# Nanobody substitutions against a DUF1858 domain-containing protein

The target is a DUF1858 domain-containing protein from Bacillota, and the sequence used here may be a single domain of it.

Target sequence: MEMLKIMDLSRESMISDILEDFPEAMPKFQELGMHCLGCALATAESLEQACAAHGVDPDEFLVELKAYLMAL

Starting nanobody: QVQLVESGGGLVQAGDSLRLSCAASGRTSSVYFSGWFRQAPGKERERVASIFYRNGRIDYADSVKGRFTISRDNAKRTLYLQMNTLKPEDTAVYYCAALFLNGDSYWGQGTQVTVSS

Modelled complex:
Amino acid sequence: MEMLKIMDLSRESMISDILEDFPEAMPKFQELGMHCLGCALATAESLEQACAAHGVDPDEFLVELKAYLMAL
Amino acid sequence: QVQLVESGGGLVQAGDSLRLSCAASGRTSSVYFSGWFRQAPGKERERVASIFYRNGRIDYADSVKGRFTISRDNAKRTLYLQMNTLKPEDTAVYYCAALFLNGDSYWGQGTQVTVSS
Repeated sequence: MEMLKIMDLSRESMISDILEDFPEAMPKFQELGMHCLGCALATAESLEQACAAHGVDPDEFLVELKAYLMAL
Repeated sequence: QVQLVESGGGLVQAGDSLRLSCAASGRTSSVYFSGWFRQAPGKERERVASIFYRNGRIDYADSVKGRFTISRDNAKRTLYLQMNTLKPEDTAVYYCAALFLNGDSYWGQGTQVTVSS
């Protein structure tokens, strides 16, 4: 696990890039409503855009995602 | 902007103890997660111990369980790592990290711990 890449994640990170670097993040995106890896990898959304589309606070999601990945 | 500064590293013999400190300065929001990480020469940085502040959950790497204890002093905004029964394998640069509720995250500059046999 690349700890420095986890810390560099931001609201502007593209979901496809996150999932390419961290396939283990898929369960967190499923909590948003993204149900398959192929669909998530095909998306052209940033983390902020996906959170807005699902009514989730992007700062809250970001902090939870980072902590989840840091604890694996 | 936040600065994390580690201290307490040094050269010790196997079996000795050290206590590391990580002090946070600057404008801080509430902490969500903090922890100690280490990087030995030629290796990737690894988690040593961490705290999730929401529920108080503490996690340790298997290699340090029973020997290391993470703790914090909220009034001093300081994170600690008590390292007992040190082994040469614990030789590394030790970093603290903090993740804040606003999504910001920071690393300290690191403190060297060297354990000789």

The site lay on two helical stretches of the target. Met3, Leu4 and Met7 came from near the N-terminus, and Val63, Lys66, Ala67, Met70 and Ala71 from near the C-terminus, forming a mostly nonpolar surface with Asp59 and Glu64 nearby. Residues are numbered sequentially along each chain, not by an antibody scheme. All structures and binding effects described here were computed, and none was measured.

## F33I/G103K

With F33I/G103K, the nanobody was a poorer predicted binder than the starting design. Its Phe33, in CDR1, had packed against target Met70, and the backbone of its Gly103, in CDR3, had hydrogen-bonded to target Lys66. The variant could not be placed reliably on the target. Losing the ring or crowding in a long, charged lysine could each have been responsible.

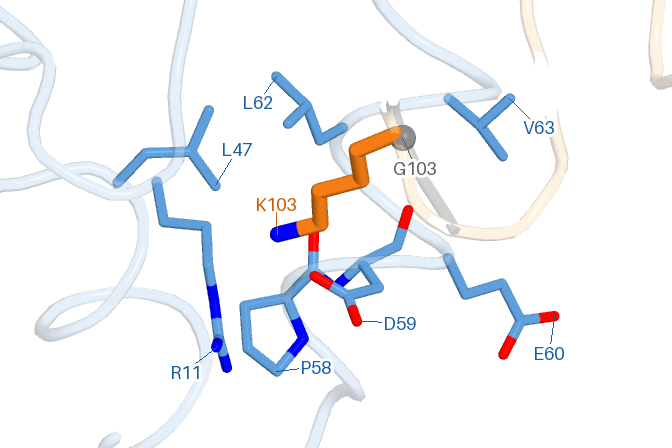
G103K laid onto the earlier pose near target Asp59, Leu62 and Val63, with the old side chain gray, the new one orange and target residues blue. Dashes in these pictures mark polar contacts in a single prediction; the description keeps to bonds found in a majority of the models.

## F33L/A97S

F33L/A97S also gave a poorer predicted binder than the start. Leucine replaced the ring lying against target Met70, while serine added a hydroxyl at a CDR3 position that had only grazed target Met7. No dependable pose emerged. Leucine is hydrophobic, but may have been a poor stand-in for a flat aromatic face.

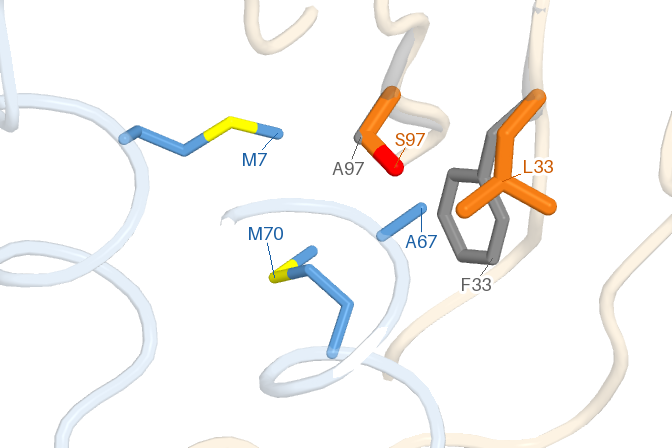
F33L/A97S laid onto the earlier pose, with target Met7, Ala67 and Met70.

## L99G

The L99G design was a poorer predicted binder. Leu99 in CDR3 had rested on target Val63, Lys66 and Ala67, and without it the binding mode became uncertain. Glycine probably left a gap at the center of the interface and may have loosened the loop.

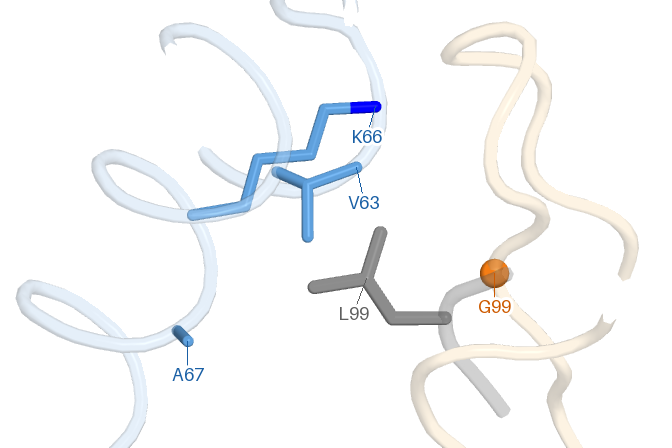
L99G with target Val63, Lys66 and Ala67.

## G103A/S105N

G103A/S105N produced a better predicted binder and became the best design so far. In CDR3, Ala103 kept the backbone hydrogen bond to target Lys66 and added packing against Leu62 and Val63. Nearby, Asn105 retained the serine's packing on target Met7 and hydrogen bond to Lys66, but lost its bond to the Met7 backbone. A methyl group filling nonpolar space is a plausible explanation, although neither substitution was tested alone.

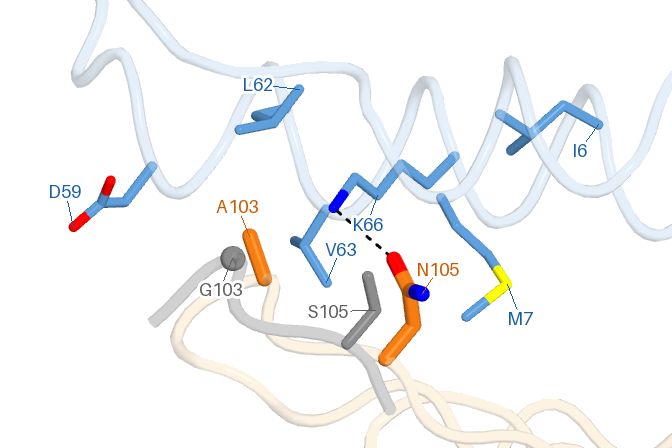
G103A/S105N with target Met7, Leu62, Val63 and Lys66.

## F33K/A103T

A far poorer predicted binder came from F33K/A103T, and its position on the target was unresolved. The binder's Phe33 had been covering target Ala67 and Met70, a patch offering no partner for a lysine charge. Threonine also brought a branched, polar group to where Ala103 had met target Leu62 and Val63. Either mismatch may have mattered.

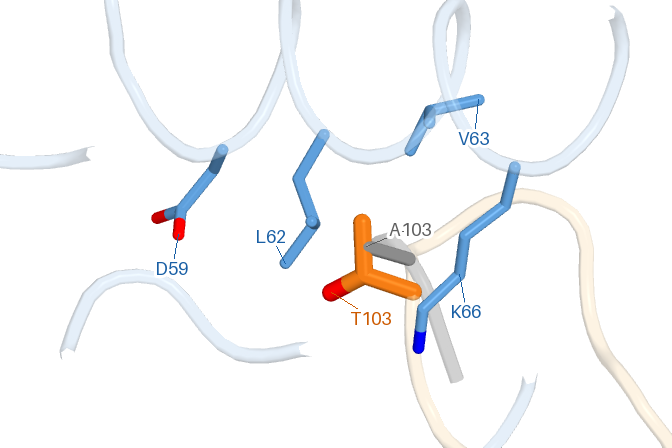
A103T with target Asp59, Leu62, Val63 and Lys66.

## R54K/F100Y

R54K/F100Y was about as good a predicted binder as the best design so far, and was not carried forward. Arg54 in CDR2 had only brushed target Glu64, and lysine made no consistent contact. In CDR3, Tyr100 skimmed target Val63 just as phenylalanine had. These conservative changes at the margin presumably had little to disturb.

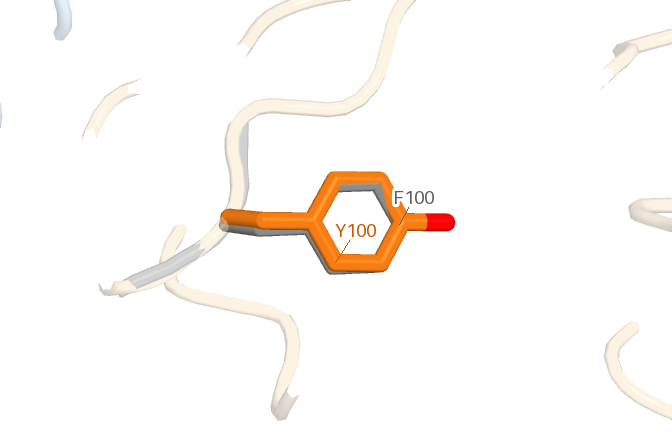
F100Y, with no target residue near enough to be drawn.

## Y32R/F33L

Combining Y32R with F33L made a far poorer predicted binder. In CDR1, Tyr32 had lain across target Val63, Glu64 and Ala67, beside Phe33 on Ala67 and Met70. With both rings gone, no reliable pose was found. Arginine could in principle pair with Glu64, but that possibility apparently did not compensate for the lost aromatic surface.

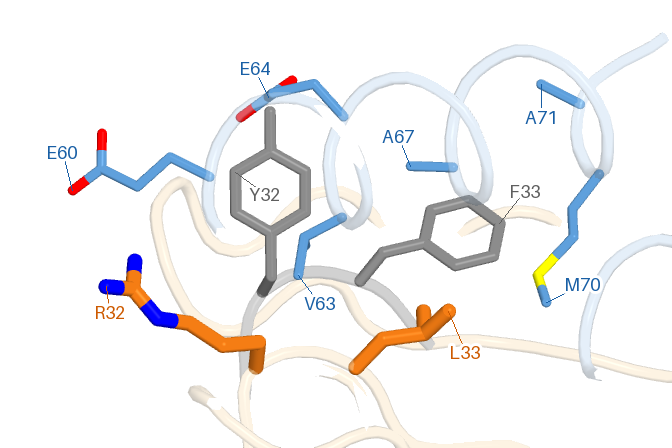
Y32R/F33L with target Val63, Glu64, Ala67 and Met70.

## F100D

On its own, F100D yielded a poorer predicted binder with no clear placement. The binder's Phe100 had made only glancing contact with target Val63, so lost packing hardly explains this. The ring may have supported the shape of CDR3, or aspartate may have been unwelcome near an acidic stretch of the target.

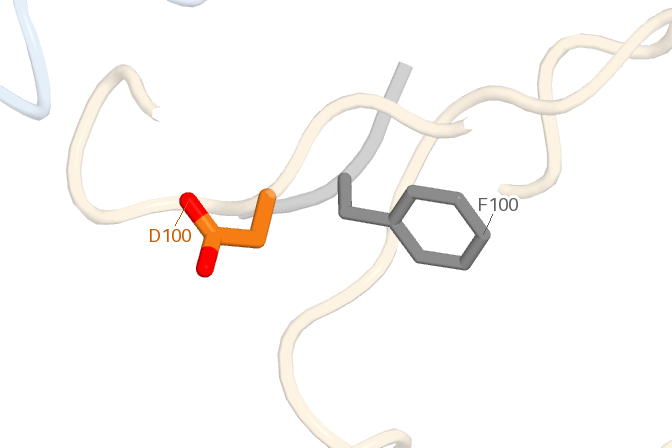
F100D, with no target residue within drawing range.

## Y32I/F100V

The Y32I/F100V nanobody was a poorer predicted binder. Both substitutions exchanged rings for smaller, branched side chains, and the pose became uncertain. Isoleucine may not have spanned target Val63, Glu64 and Ala67 as Tyr32 had, though valine could also have contributed from the fringe near Val63.

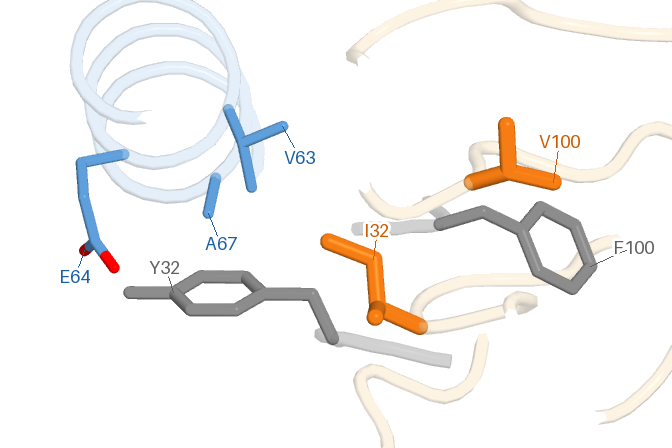
Y32I/F100V with target Val63, Glu64 and Ala67.

## Y32L/L101I

Y32L/L101I likewise gave a poorer predicted binder, again without a settled pose. The binder's Tyr32 had packed along the target helix, whereas Leu101 in CDR3 had scarcely reached target Val63. That made the tyrosine the likelier loss, but the pair could not establish it.

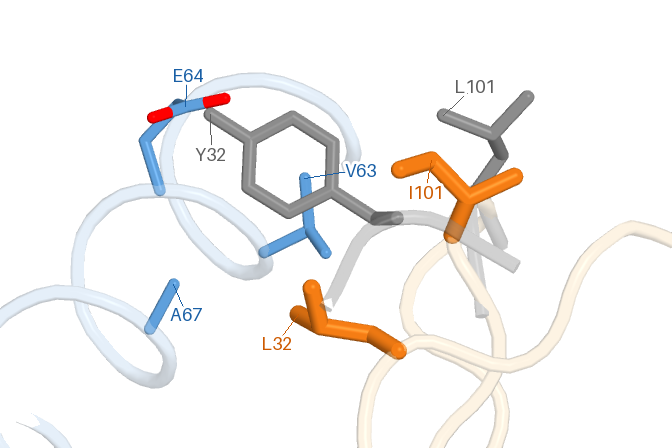
Y32L/L101I with target Val63, Glu64 and Ala67.

## Y32F/F100W

With Y32F/F100W, the design was a far poorer predicted binder. Both binder positions stayed aromatic, yet the complex could not be modelled with confidence. Phenylalanine removed only a hydroxyl from the ring on target Val63, Glu64 and Ala67, while tryptophan enlarged a peripheral side chain. The earlier contacts did not explain so large a drop.

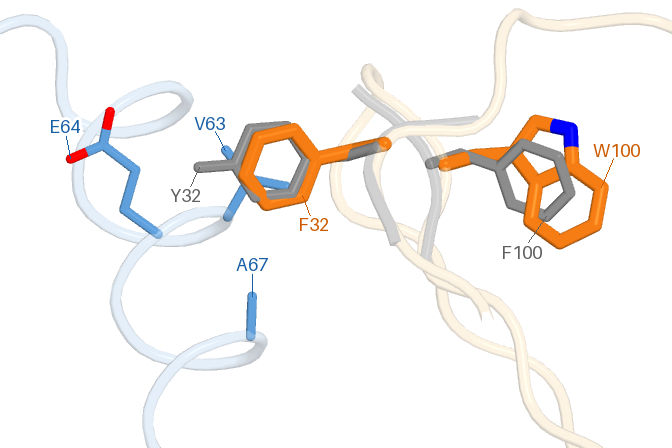
Y32F/F100W laid onto the earlier pose, with target Val63, Glu64 and Ala67.

## L99P

L99P made the nanobody a far poorer predicted binder, with no trustworthy pose. Proline restricts the backbone and lacks an amide hydrogen, so it may have distorted CDR3. Like glycine, it probably also lacked leucine's reach toward target Val63, Lys66 and Ala67.

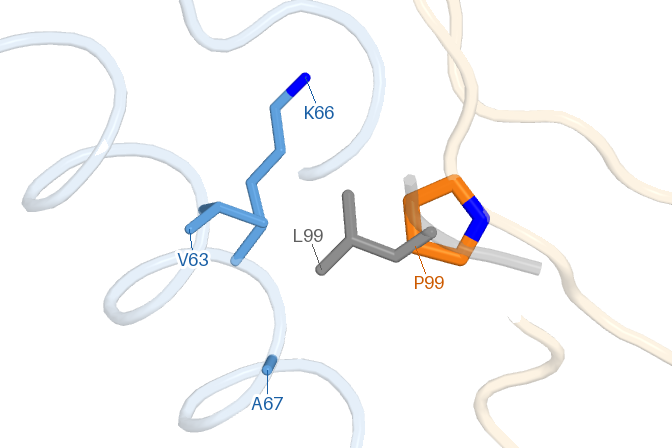
L99P laid onto the earlier pose, with target Val63, Lys66 and Ala67.

## L99I

L99I was a far better predicted binder and became the best design so far, joining G103A/S105N. Ile99 kept the contacts with target Val63, Lys66 and Ala67 and also reached Met7, bridging both helical stretches. Meanwhile, the binder's Ala103 gained packing on target Asp59 but lost its packing on Leu62 and Val63 and its backbone bond to Lys66. Isoleucine is the same size as leucine but branches closer to the backbone, so a better-fitting shape probably outweighed those losses.

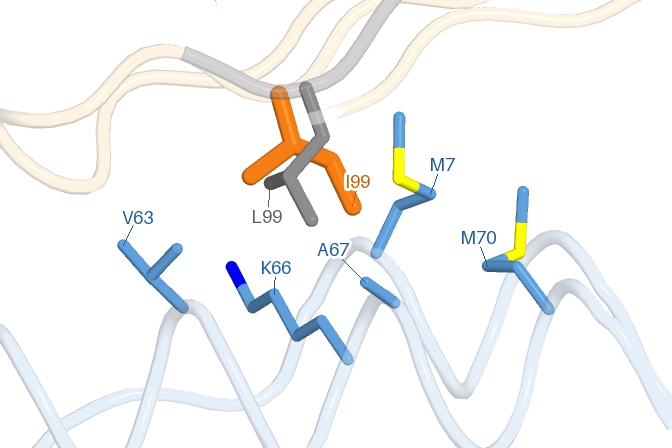
L99I with target Met7, Val63, Lys66, Ala67 and Met70.

## F33M

The single substitution F33M gave a far poorer predicted binder. The binder's Phe33 had by now been packing on target Ala67, Met70 and Ala71, and methionine left the pose undetermined. Together with the earlier replacements here, this suggested that the patch needed a broad, rigid ring more than hydrophobicity alone.

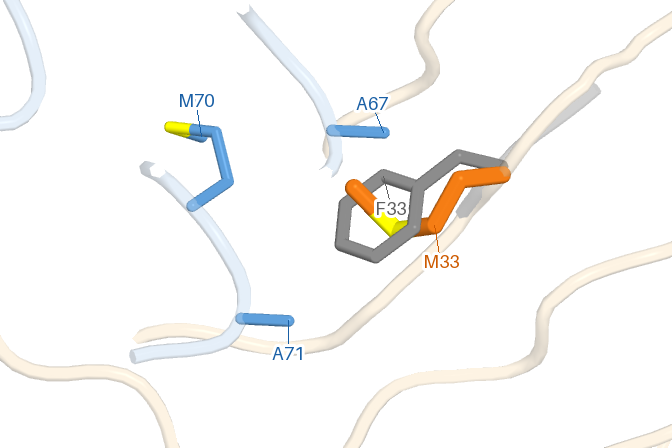
F33M laid onto the earlier pose, with target Ala67, Met70 and Ala71.

## Y32L

Tested alone, Y32L was a far poorer predicted binder. The binder's Tyr32 had still covered target Val63, Glu64 and Ala67, and no convincing pose survived its replacement. Leucine presumably could not reproduce the tyrosine's length, flat face and polar tip.

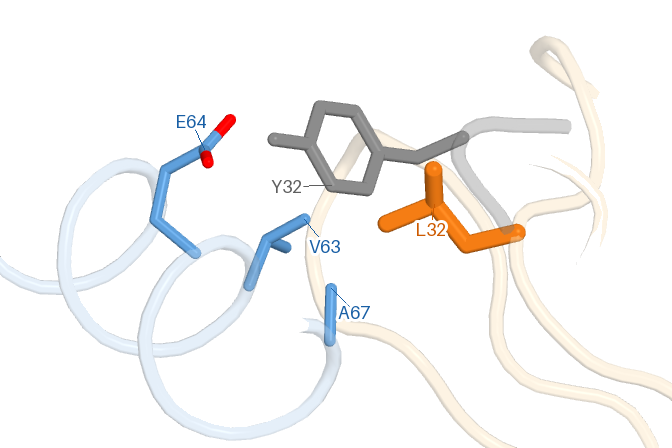
Y32L with target Val63, Glu64 and Ala67.

## N55D/N105G

N55D/N105G was a better predicted binder, and both substitutions entered the best design so far. Position 55 in CDR2 made no lasting target contact before or after. Gly105 gave up asparagine's packing on target Met7 and hydrogen bond to Lys66, only grazing both.

Elsewhere, framework Arg45 gained packing on target Leu4, and Ala103 returned to target Leu62 and Val63. The binder's Phe33 lost contact with target Ala71, and its Glu44 lost a hydrogen bond to the target's Met1 backbone. Glycine may have let the nanobody settle differently, but an effect of the added negative charge could not be excluded.

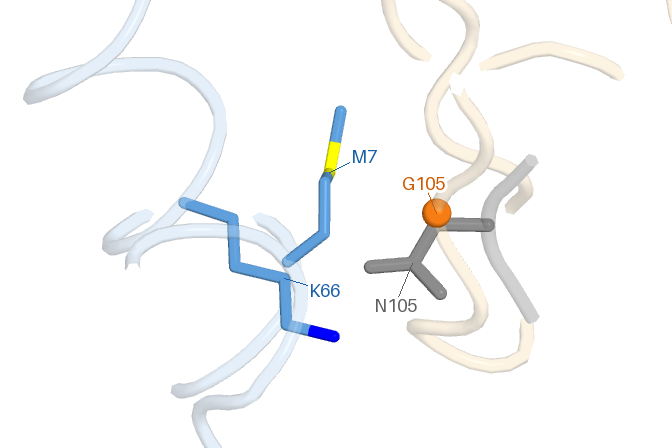
N105G with target Met7 and Lys66.

## Y32F/A103L

Y32F/A103L resulted in a far poorer predicted binder. The binder's Phe32 preserved the tyrosine's contacts, and Leu103 kept those of alanine while adding target Asp59. However, the binder's Arg45 lost its packing on target Leu4, and its Ile99 came away from target Val63. The larger leucine may have pried the surfaces apart, though the missing hydroxyl could also have mattered, since both designs containing Y32F fared badly.

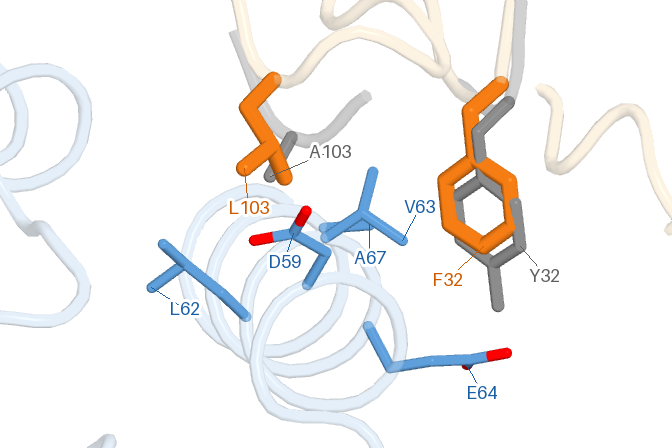
Y32F/A103L with target Asp59, Leu62, Val63, Glu64 and Ala67.

## The final design

The best design overall differed from the start by N55D/L99I/G103A/S105G. It was a far better predicted binder, with a confidently modelled interface.

Final nanobody: QVQLVESGGGLVQAGDSLRLSCAASGRTSSVYFSGWFRQAPGKERERVASIFYRDGRIDYADSVKGRFTISRDNAKRTLYLQMNTLKPEDTAVYYCAAIFLNADGYWGQGTQVTVSS

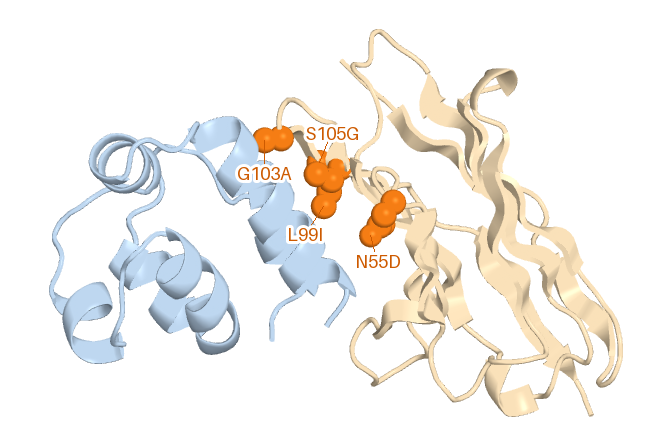
The final complex, with the target pale blue, the binder pale orange and side chains that differ from the start as orange spheres.

## What this target wants from a binder

The predictions favored close hydrophobic packing across both helical stretches. In CDR1, they favored Tyr32 over target Val63, Glu64 and Ala67, and Phe33 over Ala67 and Met70. In CDR3, they favored the branched Ile99, reaching target Met7, Val63, Lys66 and Ala67. A small side chain appeared to suit position 103, where alanine packed on target Leu62 and Val63 and its backbone bonded to Lys66. Position 105 did not seem to need a hydrogen-bonding side chain.

Around this core, the binder's Phe37, Arg45 and Trp107 together covered target Met3, Leu4, Met7 and Met70. Its Phe52 packed on target Ala67 and Ala71, Arg47 bonded to the Ala71 backbone, and Arg54 formed a salt bridge with Glu64. Of these, only Arg54 was varied, with no apparent cost in a design made when that contact was marginal.

The predictions disfavored replacing either CDR1 ring, or placing glycine or proline at 99 or aspartate at 100. Residues larger than alanine at 103 also look best avoided, although each was tested alongside a CDR1 substitution.